Interviewer: The surface this binder covers is a stretch of strands and adjoining loops on RNA 2',3'-cyclic phosphodiesterase from Clostridiaceae.

The target sequence is: MRVFIAIEFSKDIKDYMYRVQQDLKVSMEKGNFSNVENFHITLRFIGEQSQDKILALKQAVEKTAASGISFKLQTDTIGFFPKGNKKVLWMGITSEKALLEKLFLSLELELEKIGIKREEKPFSPHITLVREAILKEDFTMIKQNTRLENREICVENISLMESTRINGKLTYIPLYVCKIGQ

The starting design, a helical minibinder of 66 residues, is: QVSKEESARQIRELKAKERFLKSKGLYYQADAYLDFISKNSKSKLVRIEAKNLKEDVQEDMIHVFQ

The predicted pose of the binder on its target:
């Protein structure tokens, strides 16, 4: 079972992200556009895990959530990661980023207790909009011409997610949703 | 056309090669290999599995390459 730990969004926020994604689509020659239902922030990608490990992961998420405080983020600008000759386009976040970093570090401590090695790369929270993107024009021009807002994201839960396929479509299913304790 | 048994064998090989390439940090190579199989295999089952594994590799690459 492929799993990751994430912050999920309300419908209103996903609809805003979808509008931005659809605006970007006119500037793309090609791309794999994420399903609106799949928009999220990844806290930690885990990958393939056995059923025994799923229970341990649930408990780590629960402990992290119980010791945390809820907070608010805002949607920010757009950016990209280069992946060979293609790009991954993403939406950034701002506002209480220090609290998000603290939540990530708390999660990493709980994961280490169950034998999952700490993440070595810097935490870089983002929302993936388009994979394998090939642009029609320079990204600086695309960014300048895209209407972006600072929409509020309430971080009130941490979710253990399954990455699976339903009717051939990549689908993220929340296995466990844990309310942040404060 | 390819039998179900031969498709199952090819899928096992596909998964093994995907795991091997990822274990060596060769994510771009795994993506290219899976892309090729997803477009060129004579088995529909193998093409579907290669496409699924390609999406998994792309998901991994977001977290590996920042």
């Amino acid at each position: 079972m492929r799993v990751f730990i994430a912050i999920e969004f309300s419908k209103d926020i996903k609809d805003y992200m979808y509008r931005v994604q659809q605006d970007l689509k006119v500037s793309m020659e090609k791309g794999n556009f994420s399903n609106v239902e799949n928009f999220h922030i990844t806290l930690r990608f885990i990958g393939e895990q056995s059923q025994d490990k799923i229970l341990a992961l649930k408990q780590a998420v629960e402990k992290t959530a119980a010791s945390g405080i809820s907070f608010k983020l805002q949607t920010d600008t757009i950016g990209f990661f280069p992946k060979g000759n293609k790009k991954v386009l993403w939406m950034g976040i701002t506002s209480e980023k220090a609290l998000l970093e603290k939540l990530f570090l708390s999660l990493e401590l709980e994961l280490e207790k169950i034998g999952i090695k700490r993440e070595e790369k810097p935490f870089s929270p983002h929302i993936t909009l388009v994979r394998e993107a090939i642009l029609k024009e320079d990204f600086t021009m695309i960014k300048q011409n895209t209407r972006l807002e600072n929409r509020e994201i309430c971080v009130e839960n941490i979710s253990l997610m399954e990455s699976t396929r339903i009717n051939g479509k990549l689908t993220y299913i929340p296995l466990y949703v844990c309310k942040i304790g404060q | 056309q390819v039998s179900k048994e031969e498709s199952a064998r090819q899928i096992r090989e596909l998964k093994a090669k995907e795991r091997f390439l990822k274990s060596k940090g060769l994510y771009y190579q795994a993506d290219a290999y899976l892309d090729f199989i997803s477009k060129n295999s004579k088995s529909k089952l193998v093409r579907i599995e290669a496409k699924n594994l390609k999406e998994d590799v792309q998901e991994d690459m977001i977290h590996v390459f920042q």

What kind of evidence do we have?

Designer: All structures and binding outcomes here are computed, and none is measured. The starting design has no reliable predicted placement on the target, so its contacts are unknown.

Interviewer: Do D60→P and V64→S, both in the binder's third helix, leave binding unchanged?

Designer: No, predicted binding goes down, and the placement remains uncertain. Proline tends to disrupt helices, which may contribute, but its effect cannot be separated from serine's.

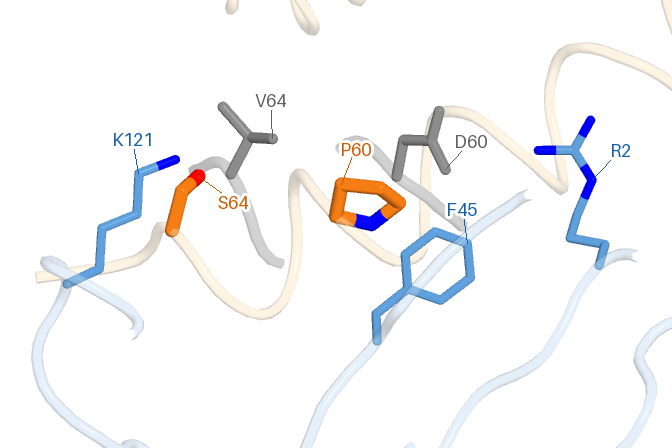
D60→P and V64→S, with old side chains gray, new ones orange, and target residues R2, F45 and K121 blue. The close-ups each come from a single predicted structure, whose polar contacts are dashed; a bond that most other predictions lack is treated as absent in the text.

Interviewer: Would N52→E with M61→S, in the same helix, bind any differently from the start?

Designer: Yes, more weakly in the prediction. The pair adds a negative charge and removes a hydrophobic side chain, but there are no dependable contacts to show which matters.

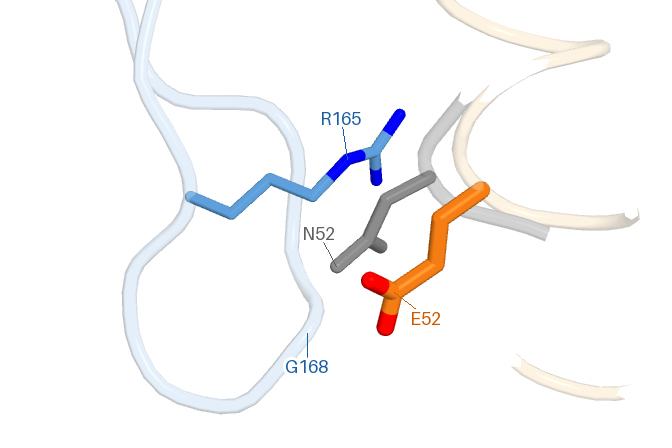
N52→E with target residues R165 and G168.

Interviewer: D56→W and D60→W replace two acids in that helix with large aromatic rings. Is binding tighter or looser?

Designer: Looser than the start, as modelled, and still without a settled position. Either the lost charge or the added bulk could be responsible.

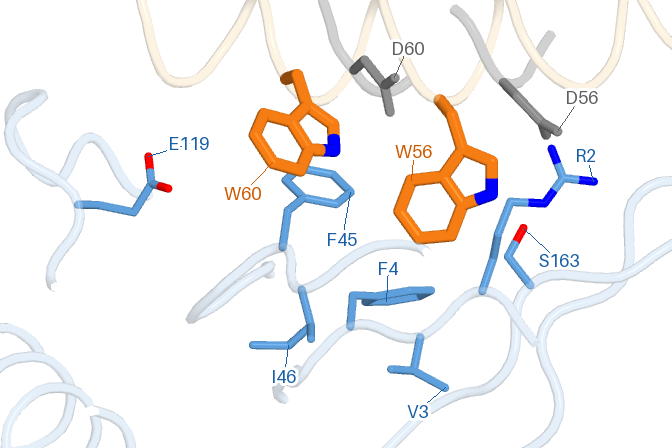
D56→W and D60→W with target residues including R2, F4, F45 and S163.

Interviewer: Do Q58→Y and E59→Q, also in the third helix, leave binding unchanged?

Designer: No, computed binding falls. A ring is added and an acid neutralized, but the structure is too uncertain to explain the loss.

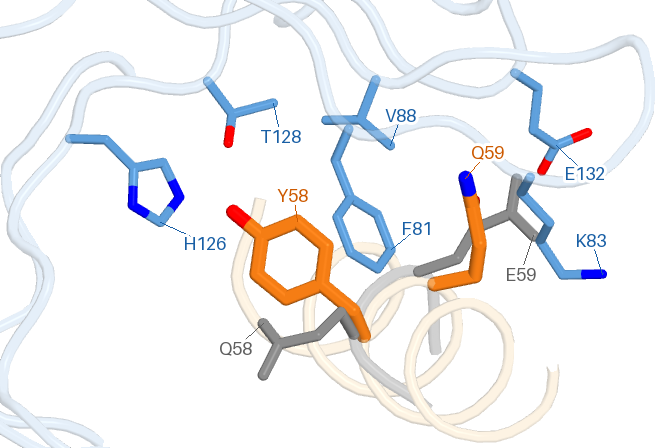
Q58→Y and E59→Q, with the old binder laid onto the new pose, and target residues including F81, K83 and E132.

Interviewer: Would D56→Q alone make any difference?

Designer: Yes, it is expected to bind more weakly, so the start remains the running best. Contacts are again unclear, but glutamine is polar and uncharged, which suggests that aspartate's charge or shorter reach is useful here.

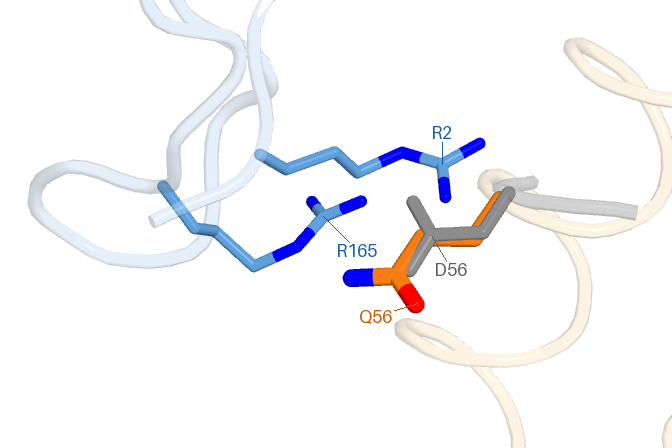
D56→Q with target residues R2 and R165.

Interviewer: H63→Y lies near the end of the third helix. Does it bind more tightly or more loosely than the running best?

Designer: Far more tightly, by prediction, and it becomes the running best. The binder now has a well-defined position, with its Y63 hydrogen bonding to target T42 and resting against target T42 and F45. Tyrosine probably suits this spot because it offers both a ring for the aromatic neighbor and a hydroxyl for the polar one.

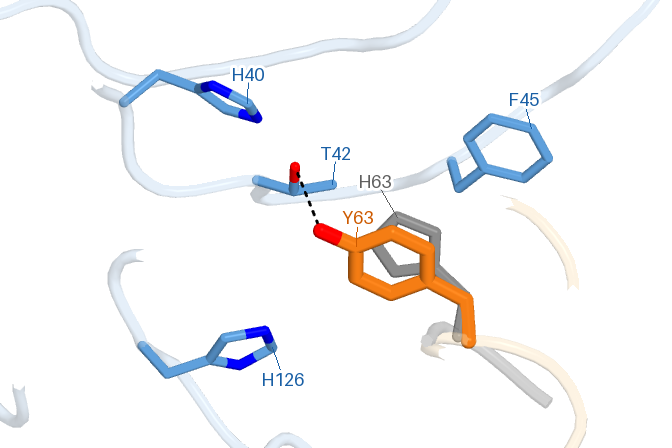
H63→Y with target residues H40, T42, F45 and H126.

Interviewer: In that design, K22 of the binder's first helix sits close to target R2, another positive charge. Does K22→L leave binding unchanged?

Designer: No, predicted binding drops sharply, and the binder can no longer be placed reliably. The contacts don't explain this, since removing a repulsion would ordinarily help. Lysine may support the binder's own structure, and it stays.

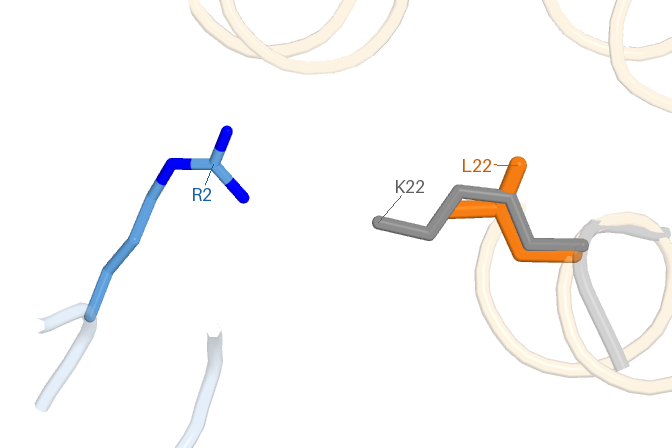
K22→L, with the variant laid onto the earlier design's pose, and target residue R2.

Interviewer: Binder Y28, in the second helix, hydrogen bonds to the backbone of target G84, while Q66, in the binder's tail, touches target F81. Would Y28→N with Q66→N bind any differently?

Designer: Yes, more strongly as modelled, and both carry forward. N28 has no consistent target contact, N66 still touches F81, and binder Q58 gains packing against target K83. That adjustment may help, but neither substitution can take the credit alone.

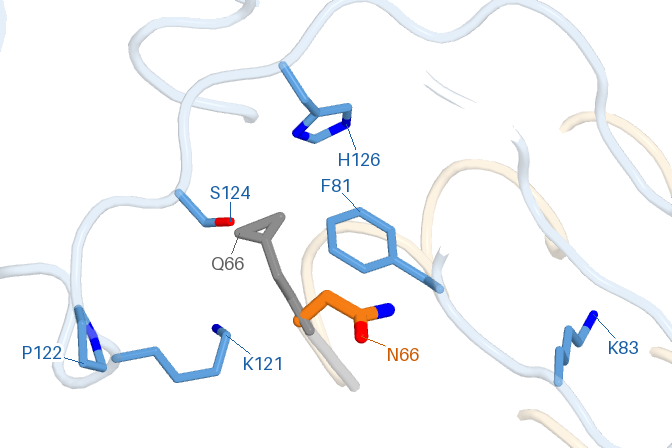
Q66→N with target residues including F81, K83 and K121.

Interviewer: Binder Q58 lies against target K83 and E132 and hydrogen bonds to both, and N66 meets target F81. Is binding tighter or looser with Q58→D and N66→H?

Designer: Looser, in the prediction, and the binder shifts. D58 forms salt bridges with target K83 and R131 and touches target F81 and R131, but sits near the negative E132. H66 lies against target W90. Elsewhere, binder N52 loses its hold on target R165, and binder D35 approaches E132. The rearrangement may cost more than the new contacts return.

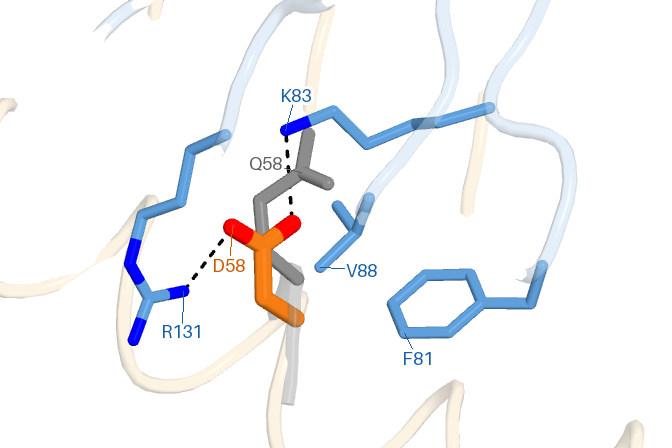
Q58→D, with the old binder laid onto the new pose, and target residues F81, K83, V88 and R131.

Interviewer: In the running best, N52 rests against target R165 and makes a backbone hydrogen bond to it. Does N52→E alone leave binding unchanged?

Designer: No, computed binding goes down a long way. E52 keeps both contacts but gains no salt bridge, and binder Q58 loses its hydrogen bond and packing with target K83. The longer side chain may disturb how the helix sits, though the local contacts don't show why.

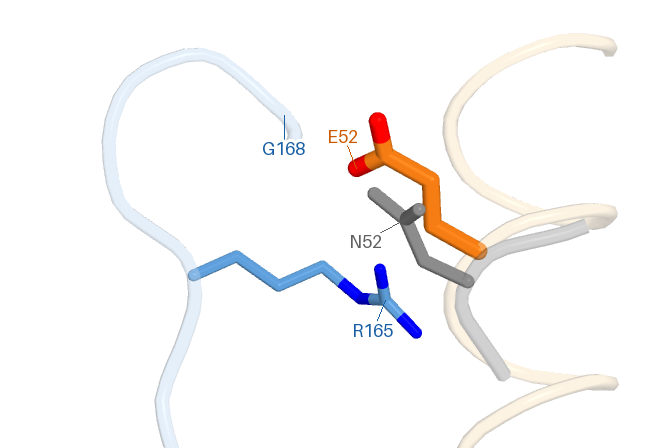
N52→E with target residues R165 and G168.

Interviewer: Binder E59 forms a salt bridge with target R131, and N66 touches target F81. Would E59→D with N66→E bind any differently?

Designer: Yes, far more weakly, by prediction. D59 keeps the bridge and hydrogen bonds to target Y172, but E66 only grazes target F81, K121, P122 and S124. Packing is also lost between binder Q58 and target K83, and between binder Y63 and target H126. A shorter acid might pull the helix out of place, or a charged tail might suit F81 poorly.

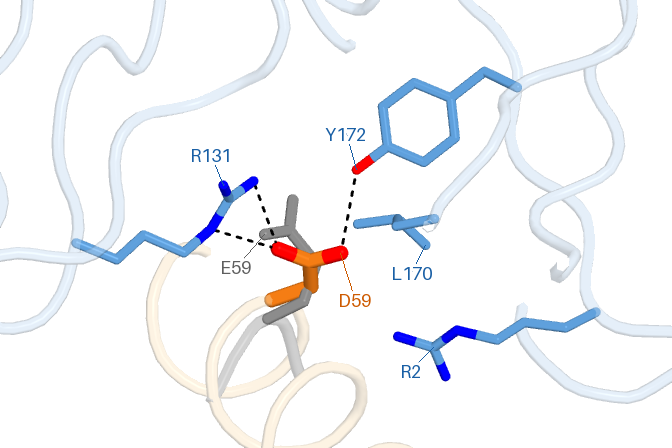
E59→D with target residues R2, R131, L170 and Y172.

Interviewer: N52→L puts a hydrophobic side chain where asparagine meets target R165. Tighter or looser?

Designer: Much looser, as modelled. L52 still touches R165 but loses the backbone hydrogen bond. Binder Q58 lets go of target K83, and binder K54 loses its salt bridge with target E132. Since glutamate also fares badly, a small, neutral, polar residue may be what seats this part of the helix.

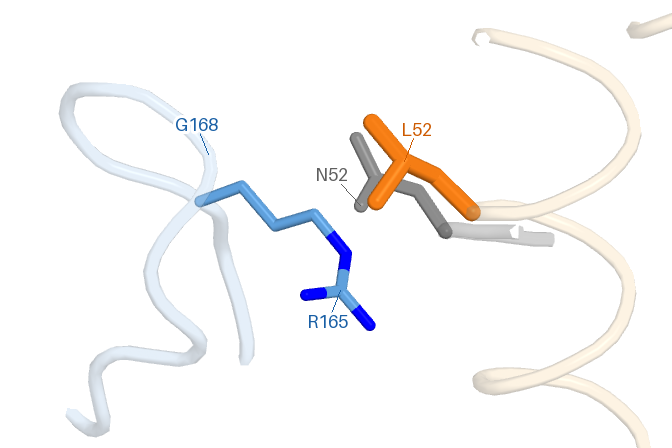
N52→L with target residues R165 and G168.

Interviewer: Binder N28 has no regular partner, and N66 lies against target F81. Do N28→Y and N66→H leave binding unchanged?

Designer: Yes, predicted binding is about the same, and the running best stays. Y28 meets target K83 while binder Q58 loses its packing there, and H66 keeps the F81 contact. One contact with K83 may simply stand in for another.

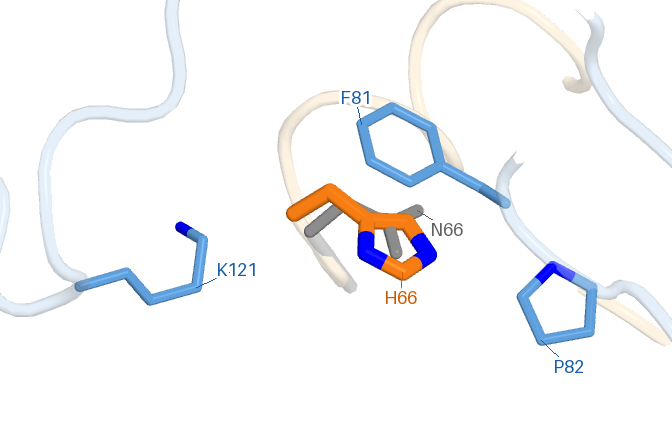
N66→H with target residues F81, P82 and K121.

Interviewer: Binder D56 forms salt bridges with target R2 and R165, and also meets R2 through packing and a backbone hydrogen bond. Q58 hydrogen bonds to target K83 and E132. Would D56→F with Q58→Y bind any differently?

Designer: Yes, it is expected to bind far more weakly, with no dependable placement. Phenylalanine cannot replace an acid's salt bridges to two arginines. That reading fits the earlier losses with tryptophan and glutamine at position 56, although Y58 may contribute too.

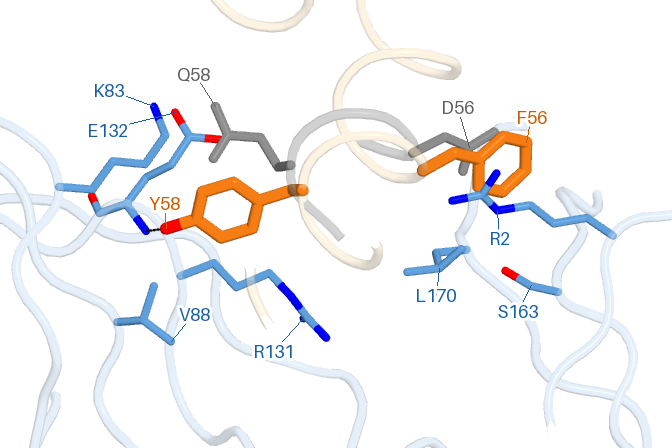
D56→F and Q58→Y with target residues including R2, K83, R131 and E132.

Interviewer: Take N28→Y with Q58→D, again starting from an unpartnered N28 and a Q58 bonded to target K83 and E132. Is that tighter or looser than the running best?

Designer: Tighter, in the prediction, and both are kept. Y28 rests against K83, and D58 forms a salt bridge with it while touching the like-charged E132. Binder E55 gains contact with target L170, though binder K54 now sits near the positive K83 and K86 of the target. A ring and an acid around one lysine may outweigh those repulsions. Neither substitution gave a gain when paired with N66→H, so their value may depend on context.

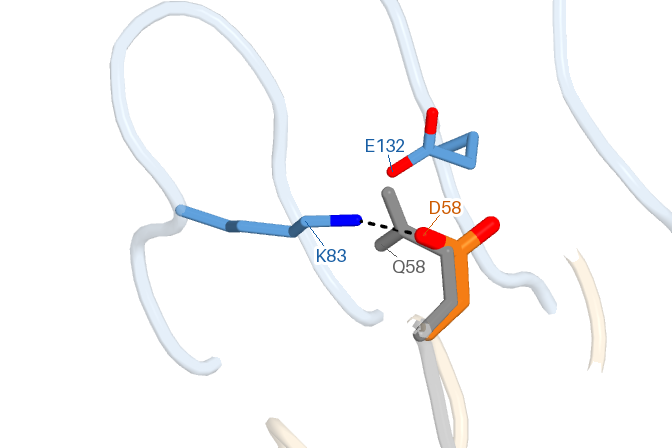
Q58→D with target residues K83 and E132.

Interviewer: Binder E55, in the third helix, now touches target L170, hydrogen bonds to target N32 and forms a salt bridge with target R165. N66 still meets target F81. Do E55→R and N66→E leave binding unchanged?

Designer: No, computed binding falls steeply and the placement becomes uncertain. Reversing the charge beside R165 is a plausible cause, but E66 appeared in another large loss and may share the blame.

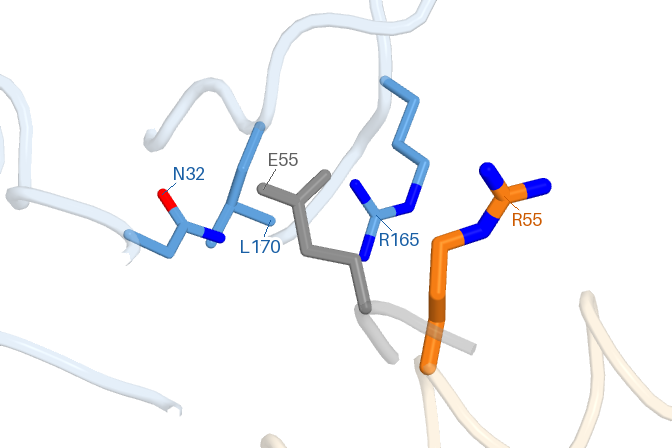
E55→R with target residues N32, R165 and L170.

Interviewer: Binder N52 lies against target R165 and hydrogen bonds to it. K54, in the same helix, pairs with target E132 near target K83 and K86. Would N52→Y with K54→Y bind any differently?

Designer: Yes, far more weakly as modelled, and no new contacts can be trusted. The loss fits the apparent preference for asparagine at position 52, but removing the salt bridge from K54 could matter as well.

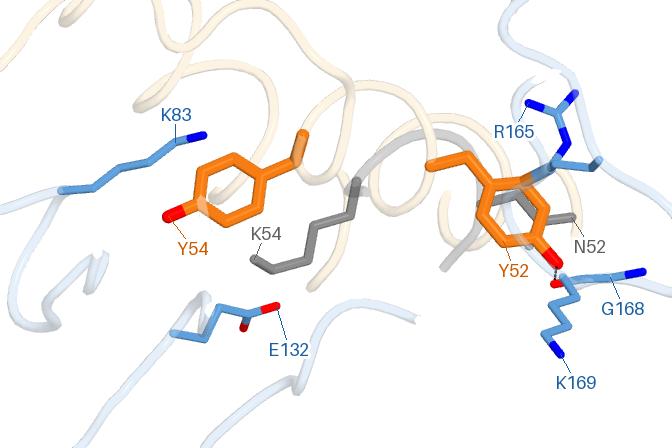
N52→Y and K54→Y with target residues including K83, E132 and R165.

Interviewer: Which design is best overall?

Designer: The one carrying Q58→D, H63→Y and Q66→N, with position 28 back at its original tyrosine. It is predicted to bind far better than the start, and its interface is modelled with confidence.

Its sequence is: QVSKEESARQIRELKAKERFLKSKGLYYQADAYLDFISKNSKSKLVRIEAKNLKEDVDEDMIYVFN

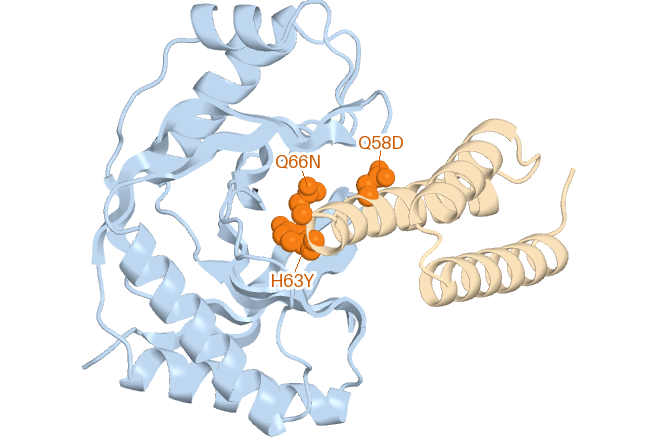
The whole final complex, with the target pale blue, the binder pale orange, and side chains that differ from the start as orange spheres.

Interviewer: What does this target want from a binder?

Designer: The predictions favor an acidic helix facing the target's basic residues, with an aromatic anchor near its end. Tyrosine at binder position 63 has the clearest support, lying against target T42, F45 and H126. Nearby, the binder's hydrophobic I62 meets target F81, V88 and R131, and its N66 touches F81.

Among the binder's acids, E55 pairs with target R165, D56 with target R2 and R165, E59 with target R2 and R131, and D60 with target R2. Target K83 is surrounded by the binder's acidic D31 and D58 and its bulkier Y28 and M61. Single substitutions also favor keeping binder N52, D56 and K22, even though that lysine sits near a like charge.

The predictions argue against larger side chains at binder position 52 and against losing the acid at 56. With less certainty, because the substitutions came in pairs, they also disfavor arginine at 55, proline or tryptophan at 60, glutamate at 66, and shortening or neutralizing E59.